A glutamate juts from a helix of SarZ, a helix-turn-helix transcriptional regulator from Bacillota, with the loops of a nanobody gathered around it. Here that nanobody is edited one residue at a time, and each mutant is compared with the running best. Every structure and binding change is computed from a model of the interface, and none is measured.

The target: MSYDNLKIDNQICFALYACSKEMIKQYQPLLAPLGITYTQYIVLLVLWERDNITVKELGEPLHLDSGTLTPLLKKLEVQGLVERIRSTGDERNVYIKLTKRGIALKEEARKIPEKMFCSTGMSLDEANSIHKQLKSLLEKLM

The starting nanobody, numbered sequentially along its chain: EVQLVESGGGVVQPGGSLRLSCVASRIDLSIRTMAWYRQTPGNQRDWLATIFPDGYTRYADSVKGRFTVSRDNAKNTVYLQMNSLRPEDTALYYCRDFIEDYWGQGTLVTVSS

The predicted pose of the binder on its target:
């Protein structure tokens, strides 16, 4: 009986996992001087596009729930990068707003995407193709 | 042209202290995020400390509690105070304008008994 379907090299799930881990690891030298982790960085990316949104609205583009986001946001607040603001009429709605430092950090981060893209060795066409396929897969899995 | 000039390196015994200076010309350090790095032969530059325009600071775990970054805007200078130096701190030390990627030439620190 063949067990080829159980070989690690035949697993798409492991290929995705390994690529994700390696890419996130390569962010560390770029993000450490800014005092933020990869997961904090993707939160800031959303807020730099759309400030003053609820935790739920922040979680939607990131595919993260409030249970995952809340500890992350507390660390960002302690670092002075965001404020967590409760709605006057509904304490369950927490708005996330960038501080002056949080807004200013965008400038320090503006070269990070280019540096990461260069580190992959991919052409623009390869990167666009992979991105499209990964978004398609994510949509199918949801 | 932008220039960053490091100084203050030298030879010191383990447990000793040094203060490095980074003097800038043609950029206003008061509005810049500045960082210190170090490099040993054959290795990548390692980040040590960052100072932001508002005075907030960040440190690598390897130097936290021993190194302090500070700034004197009147002198357009960034400092790295290094205390409790160890042999593994021996390296070429660089300052950097983080946003525009200007680097100094480096100043050598040797920690040996």
């Amino acid at each position: 009986m063949s067990y080829d379907n159980l070989k690690i090299d035949n697993q798409i799930c492991f290929a995705l996992y390994a690529c994700s881990k390696e890419m996130i690891k390569q962010y560390q030298p770029l993000l450490a001087p800014l005092g933020i982790t990869y997961t904090q960085y993707i939160v800031l990316l959303v807020l730099w596009e759309r400030d003053n949104i609820t935790v739920k609205e922040l979680g939607e583009p990131l595919h993260l729930d409030s249970g995952t986001l809340t500890p992350l946001l507390k660390k960002l607040e302690v670092q002075g990068l965001v404020e967590r603001i409760r709605s006057t009429g509904d304490e369950r709605n927490v708005y996330i707003k960038l501080t002056k430092r949080g807004i200013a950090l965008k400038e320090e981060a503006r070269k990070i995407p280019e540096k990461m893209f260069c580190s992959t060795g991919m052409s623009l066409d390869e990167a666009n193709s992979i991105h499209k396929q990964l978004k398609s897969l994510l949509e199918k899995l949801m | 042209e932008v220039q960053l000039v490091e100084s203050g390196g030298g030879v010191v015994q383990p447990g000793g202290s040094l203060r490095l200076s980074c003097v800038a010309s043609r950029i206003d350090l008061s509005i810049r995020t500045m960082a210190w790095y170090r490099q040993t032969p054959g290795n990548q530059r390692d980040w040590l400390a960052t100072i932001f325009p508002d005075g907030y600071t960040r440190y690598a775990d390897s130097v936290k509690g021993r190194f302090t970054v500070s700034r004197d805007n009147a002198k357009n200078t960034v400092y790295l105070q290094m205390n409790s130096l160890r042999p593994e701190d021996t390296a070429l030390y660089y300052c950097r304008d983080f946003i525009e990627d200007y680097w100094g030439q480096g100043t050598l620190v040797t920690v040996s008994s």

That glutamate is the target's E108, and it initially touches the binder's T33, F98 and I99. On one side lie the target's nonpolar A32, P33 and L34, and on the other its positively charged R110, K111 and K115.

## Mutant 1: I99→E

First up is I99→E, in CDR3, and the prediction is sharply reduced binding. The original isoleucine rests against the target's E108 while its backbone hydrogen-bonds to K111. With glutamate, the model finds no convincing way to seat the binder, plausibly because the new negative charge is repelled by the target's E107 and E108.

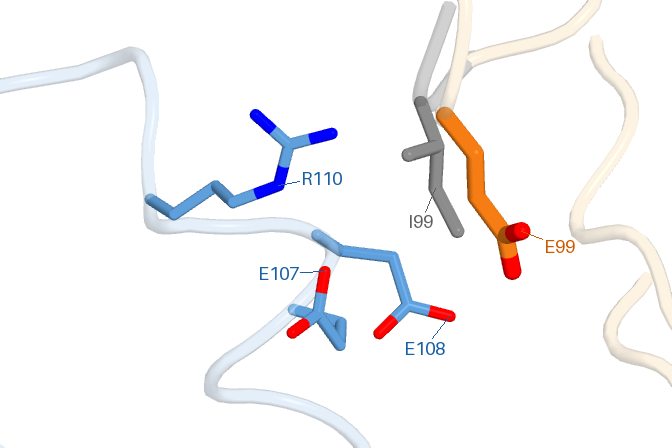
I99→E overlaid on the earlier pose near the target's E107, E108 and R110, with the old side chain gray, the new one orange and target residues blue. Each close-up shows one of several predicted models, with close polar atoms joined by dashes; the text follows the consensus of the predictions, so the two can differ.

## Mutant 2: D101→A

D101→A is predicted to weaken binding greatly. This CDR3 aspartate forms a salt bridge with the target's K115, which alanine cannot do, and no reliable complex emerges. The binder's positive R96 also sits near K115, so the aspartate may be offsetting a repulsion too.

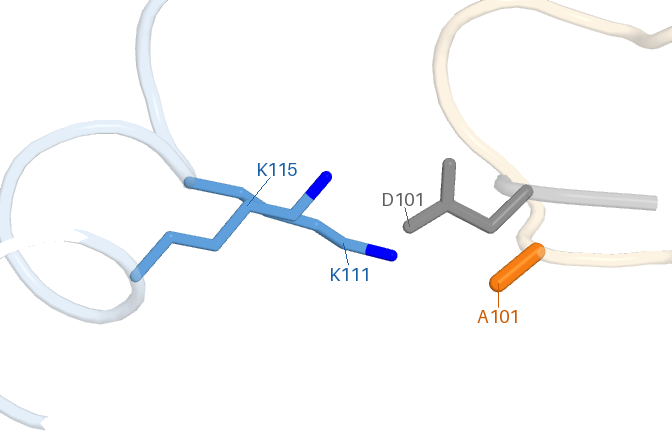
D101→A overlaid on the earlier pose, beside the target's K111 and K115.

## Mutant 3: I99→V

With I99→V in place, the binder's hold is expected to tighten. Valine keeps isoleucine's contact with the target's E108 and the backbone hydrogen bond to K111, and also leans on R110. One carbon smaller but still branched next to the backbone, it seems to fit more neatly between these long side chains. This becomes the running best.

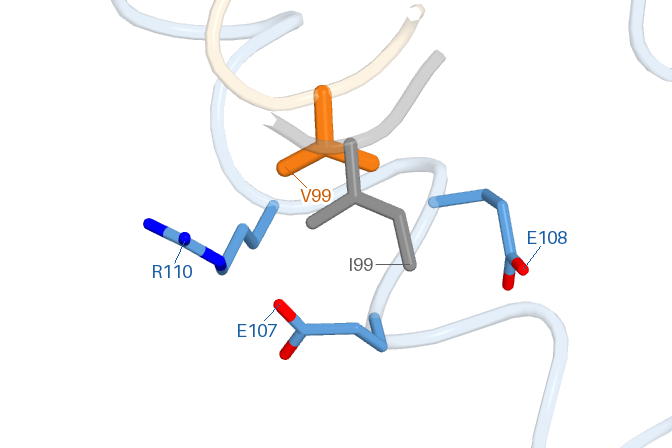
I99→V among the target's E107, E108 and R110.

## Mutant 4: T33→H

T33→H makes predicted binding much weaker. The CDR1 threonine nestles against the target's E108 and hydrogen-bonds to it, whereas the histidine mutant has no dependable pose. Histidine can donate a hydrogen bond too, but its ring is probably too bulky to do so from the same spot.

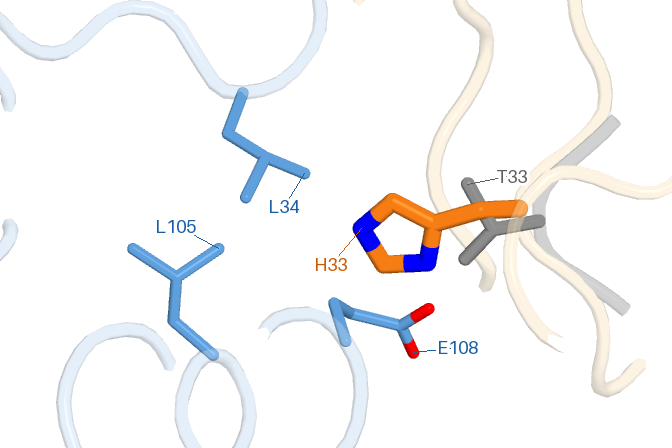
T33→H with the target's L34, L105 and E108.

## Mutant 5: V99→L

For V99→L, the computed verdict is a steep drop in binding. Leucine retains the backbone hydrogen bond to the target's K111 but trades valine's contacts with E108 and R110 for one with E107. Leucine and the original isoleucine are the same size, so shape is the likely problem: leucine branches farther from the backbone.

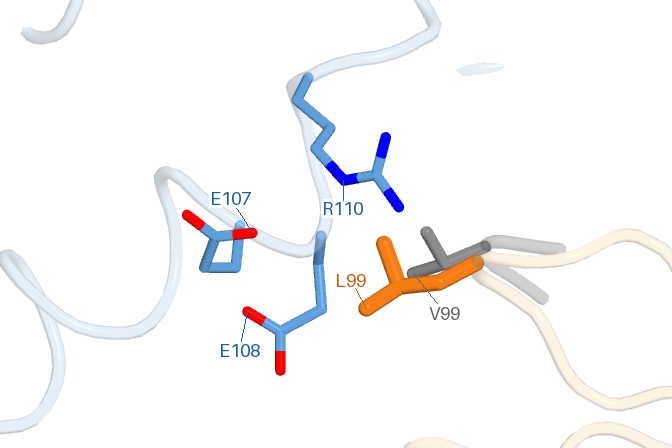
V99→L next to the target's E107, E108 and R110.

## Mutant 6: E100→Q

E100→Q severely weakens modelled binding. In the running best, this CDR3 glutamate makes salt bridges with the target's R110 and K111, despite lying near the negative E107. Glutamine offers nearly the same shape without the charge, and the binder's placement becomes uncertain. The attraction apparently outweighs the repulsion.

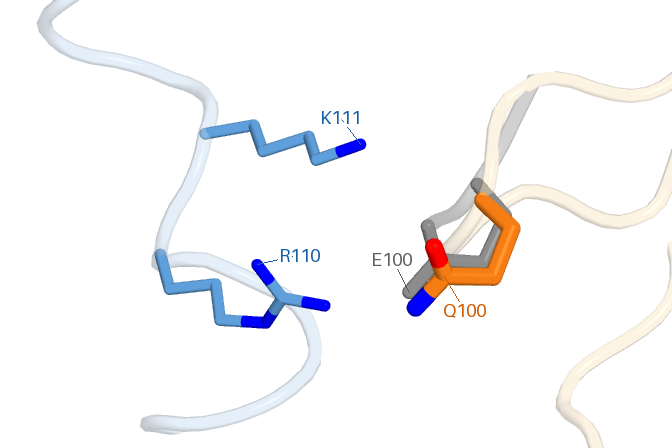
E100→Q overlaid on the earlier pose, by the target's R110 and K111.

## Mutant 7: D101→N

Given D101→N, the predicted grip loosens dramatically. Asparagine matches aspartate's size and can hydrogen-bond, but it cannot form the salt bridge with the target's K115. As with alanine, no trustworthy pose results, which points to the charge as the missing ingredient.

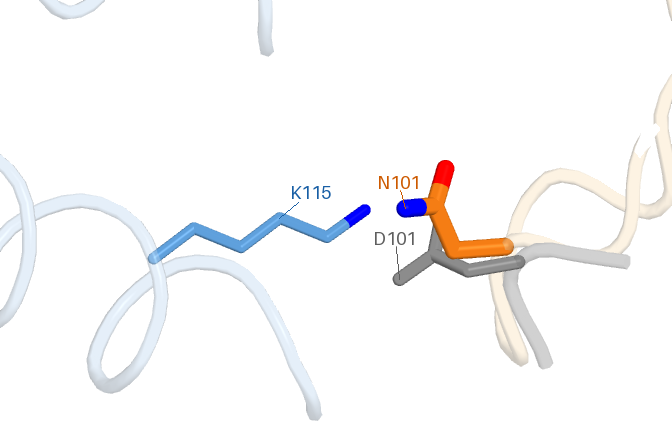
D101→N and the target's K115.

## Mutant 8: F98→M

F98→M, in CDR3, makes computed binding weaker. Phenylalanine covers the target's P33 and L34, while methionine touches only P33. The binder's F52 also slips off E108, although V99 gains contact with E107 and E100 adds a backbone hydrogen bond to K111. Methionine's flexibility may be a cost, but these mixed changes leave the cause open.

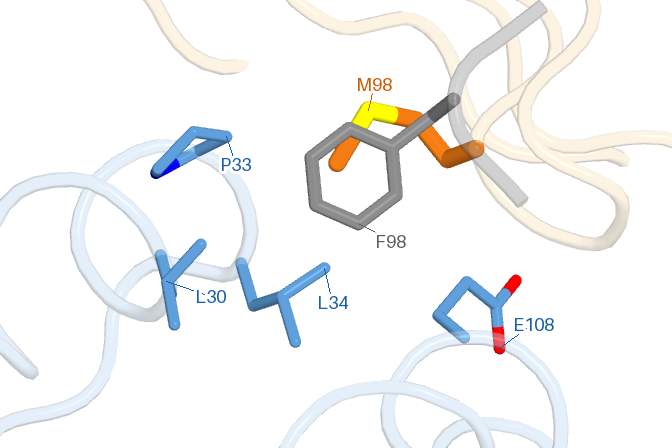
F98→M near the target's L30, P33, L34 and E108.

## Mutant 9: F52→L

Next is F52→L, and the forecast is heavily reduced binding. The CDR2 phenylalanine spans the target's L34 and E108. Leucine is also hydrophobic, yet the model cannot settle on a complex with it, suggesting that this gap needs the reach and flat face of a ring.

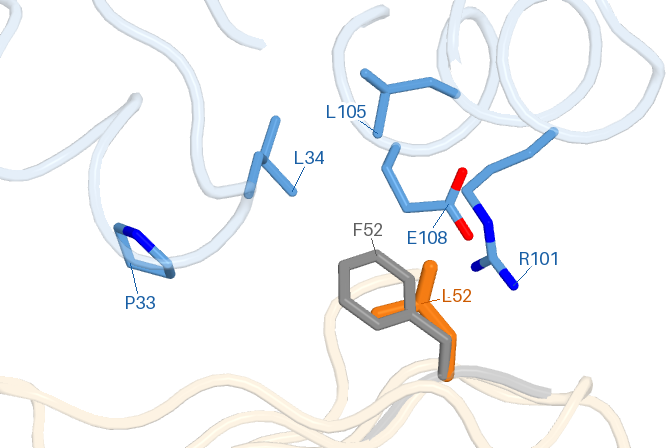
F52→L overlaid on the earlier pose, amid the target's P33, L34, R101, L105 and E108.

## Mutant 10: R58→I

R58→I is predicted to strengthen binding. Arginine at this CDR2 position lies against the target's loop residue G35, while isoleucine settles onto P33 and L34, likely a better match of nonpolar surfaces. Elsewhere, the binder's F52 reaches L105 and V99 reaches E107, though E100 gives up its salt bridge with K111. The running best now carries V99 and I58.

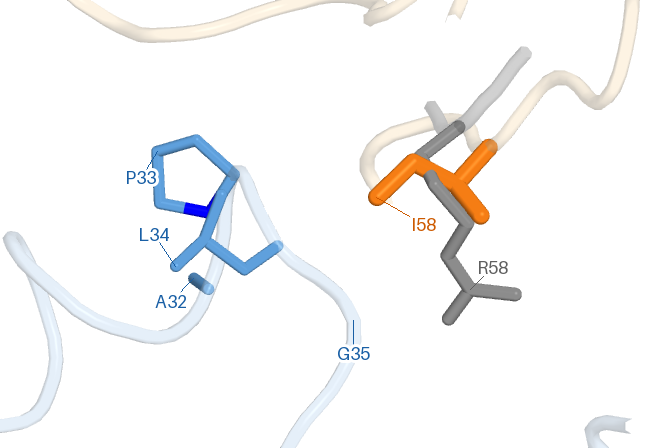
R58→I beside the target's A32, P33, L34 and G35.

## Mutant 11: Y56→L

With Y56→L, the binder's hold is expected to stay about the same. Leucine lies along the target's R101 just as the CDR2 tyrosine does, so neither the ring nor its hydroxyl appears necessary. The running best keeps tyrosine.

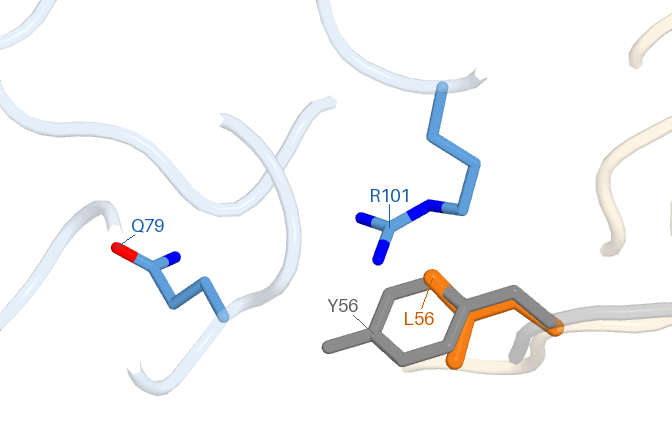
Y56→L with the target's Q79 and R101.

## Mutant 12: F98→V

F98→V makes predicted binding stronger. In the running best, phenylalanine touches the target's P33, L34 and E108, and valine keeps only P33. The binder's E100 regains its salt bridge with K111, while I58 leaves P33 and V99 loses both its E107 contact and its backbone hydrogen bond to K111.

Methionine also touches only P33 and fares worse, albeit in an earlier design, so the contacts alone don't explain the gain. Perhaps compact valine lets CDR3 sit more comfortably. V98 joins V99 and I58 in the running best.

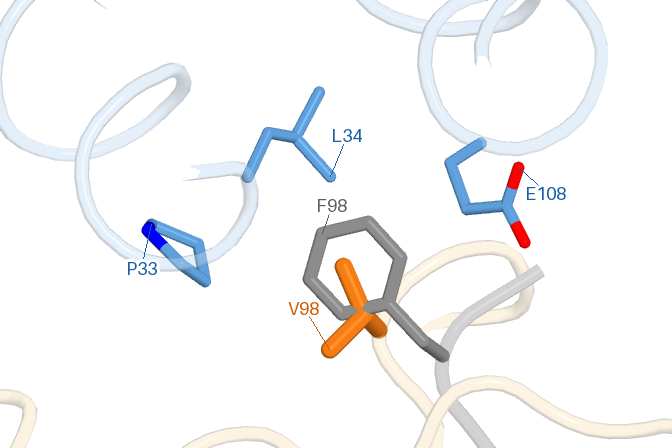
F98→V facing the target's P33, L34 and E108.

## Mutant 13: D101→Q

The model's call on D101→Q is reduced binding. Glutamine still touches the target's K115, but the salt bridge is gone. The binder's V99 picks up contact with K111, while F52 comes away from L105 and E108. A longer neutral side chain seems an incomplete substitute for the charge.

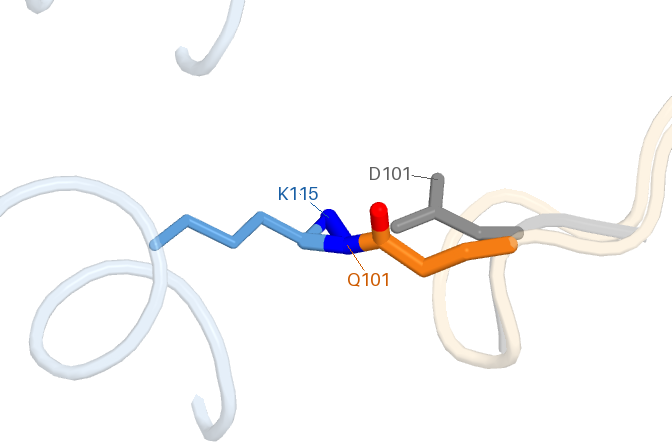
D101→Q alongside the target's K115.

## Mutant 14: D101→L

D101→L weakens predicted binding by a wide margin. Leucine replaces the salt bridge with simple packing against the target's K115, and the binder's F52 again loses L105 and E108. Leucine cannot even hydrogen-bond to the lysine, which may be why it costs more than glutamine.

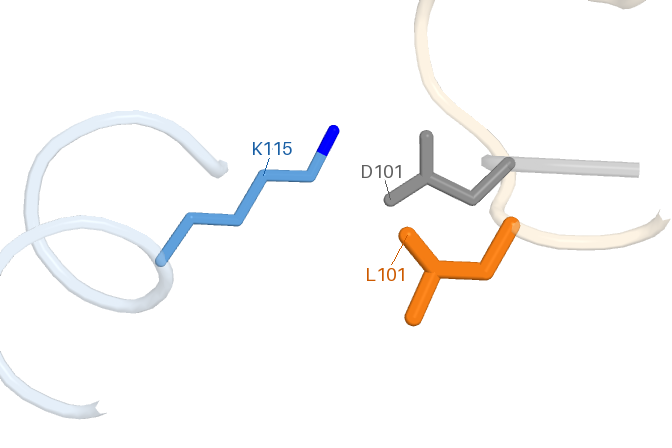
D101→L against the target's K115.

## Mutant 15: V99→H

Once V99→H is present, the modelled hold loosens. Where valine fits against the target's E108 and R110, histidine touches E107 and hydrogen-bonds to its backbone and to R110, while its own backbone bonds to K111. But the binder's E100 loses its salt bridge with R110, D101 loses its bridge with K115, and F52 leaves L105. The new hydrogen bonds apparently don't repay those losses.

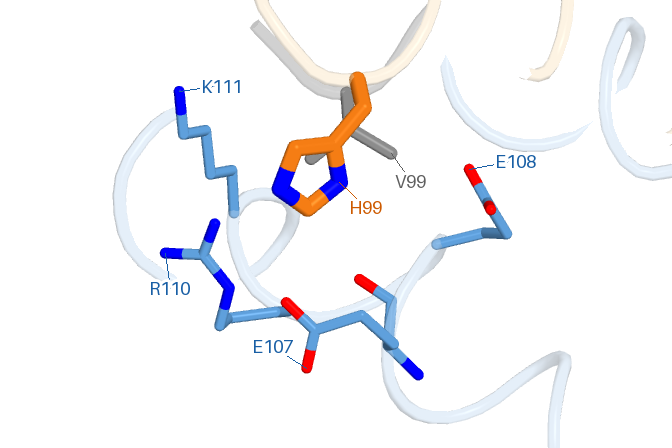
V99→H among the target's E107, E108, R110 and K111.

## Mutant 16: I58→A

I58→A makes computed binding far weaker. Isoleucine rests on the target's L34, whereas alanine makes no lasting contact. The binder's T33 also stops packing against E108, and F52 loses L105, so bulk at this position may steady the neighboring interface.

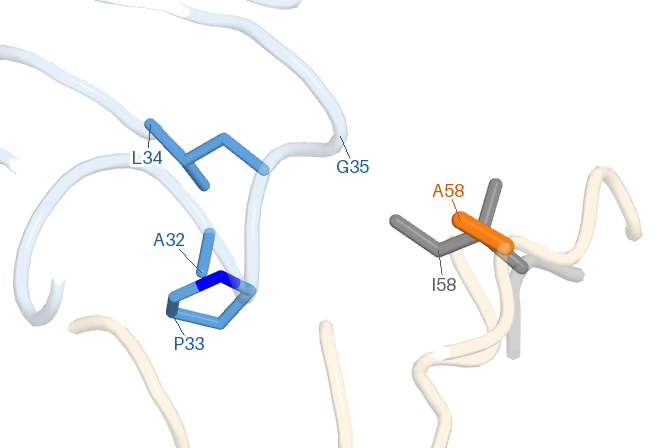
I58→A near the target's A32, P33, L34 and G35.

## Mutant 17: I58→L

For I58→L, the prediction is essentially no effect on binding. Leucine takes over isoleucine's contact with the target's L34, suggesting that nonpolar bulk matters more here than branching. The binder's V98 and V99 gain backbone hydrogen bonds to K115, and V99 touches K111, without a clear benefit. The running best keeps isoleucine.

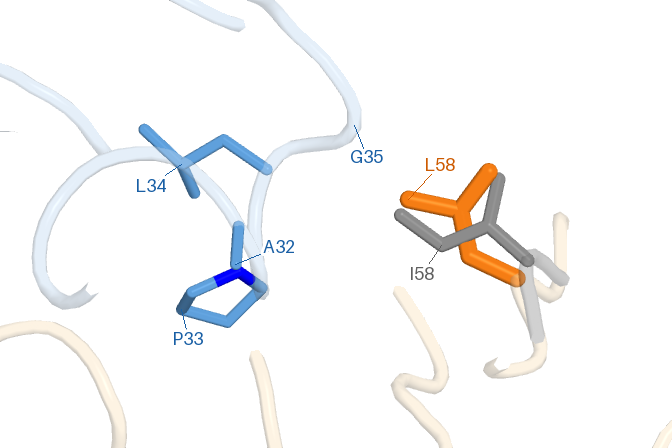
I58→L by the target's A32, P33, L34 and G35.

## Mutant 18: Y56→G

Y56→G leaves predicted binding roughly unchanged. Glycine only grazes the target's R101, where tyrosine lies against it, and the binder's V98 gains a backbone hydrogen bond to K115. Together with the leucine result, this suggests the side chain contributes little. Tyrosine stays.

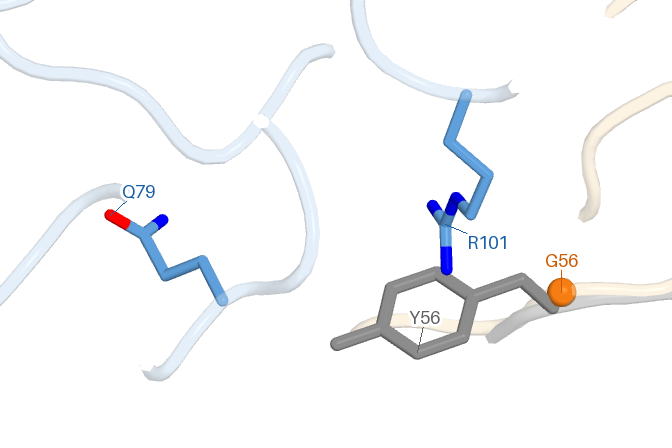
Y56→G with the target's Q79 and R101.

## What SarZ wants from a binder

The best design overall combines I99→V, R58→I and F98→V. It has a confidently modelled interface and is predicted to bind far better than the starting nanobody.

Its sequence: EVQLVESGGGVVQPGGSLRLSCVASRIDLSIRTMAWYRQTPGNQRDWLATIFPDGYTIYADSVKGRFTVSRDNAKNTVYLQMNSLRPEDTALYYCRDVVEDYWGQGTLVTVSS

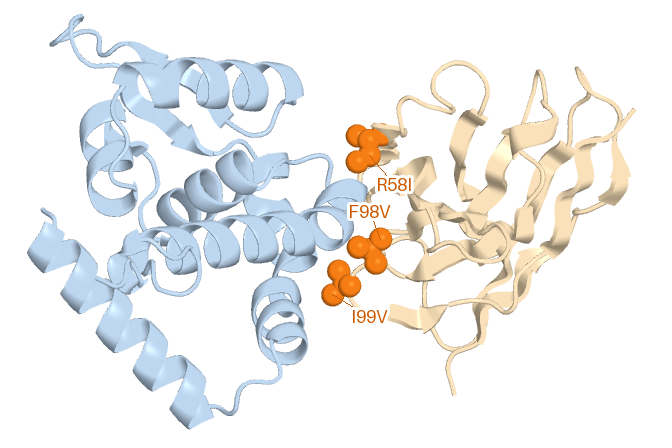
The final complex, with the target pale blue, the binder pale orange and the side chains that differ from the start as orange spheres.

The predictions favor negative charges facing the target's basic stretch: the binder's E100 for R110 and K111, and its D101 for K115. Every neutral replacement tried at either position does worse, even the close-fitting amides.

Around the target's E108, they favor exact shapes. The binder's small T33 supplies a hydrogen bond, its aromatic F52 spans L34, L105 and E108, and its compact V99 fits between E108 and R110. Avoid histidine at 33, leucine at 52, and glutamate, leucine or histidine at 99.

On the target's nonpolar patch, they favor isoleucine or leucine at binder position 58 to cover L34, and valine at 98 against P33. Avoid alanine at 58 and methionine at 98. Position 56 tolerates both leucine and glycine. The binder's W47 and T50 also contact the target's P33, and its D54 forms a salt bridge with R101, but these are never edited, so their importance remains untested.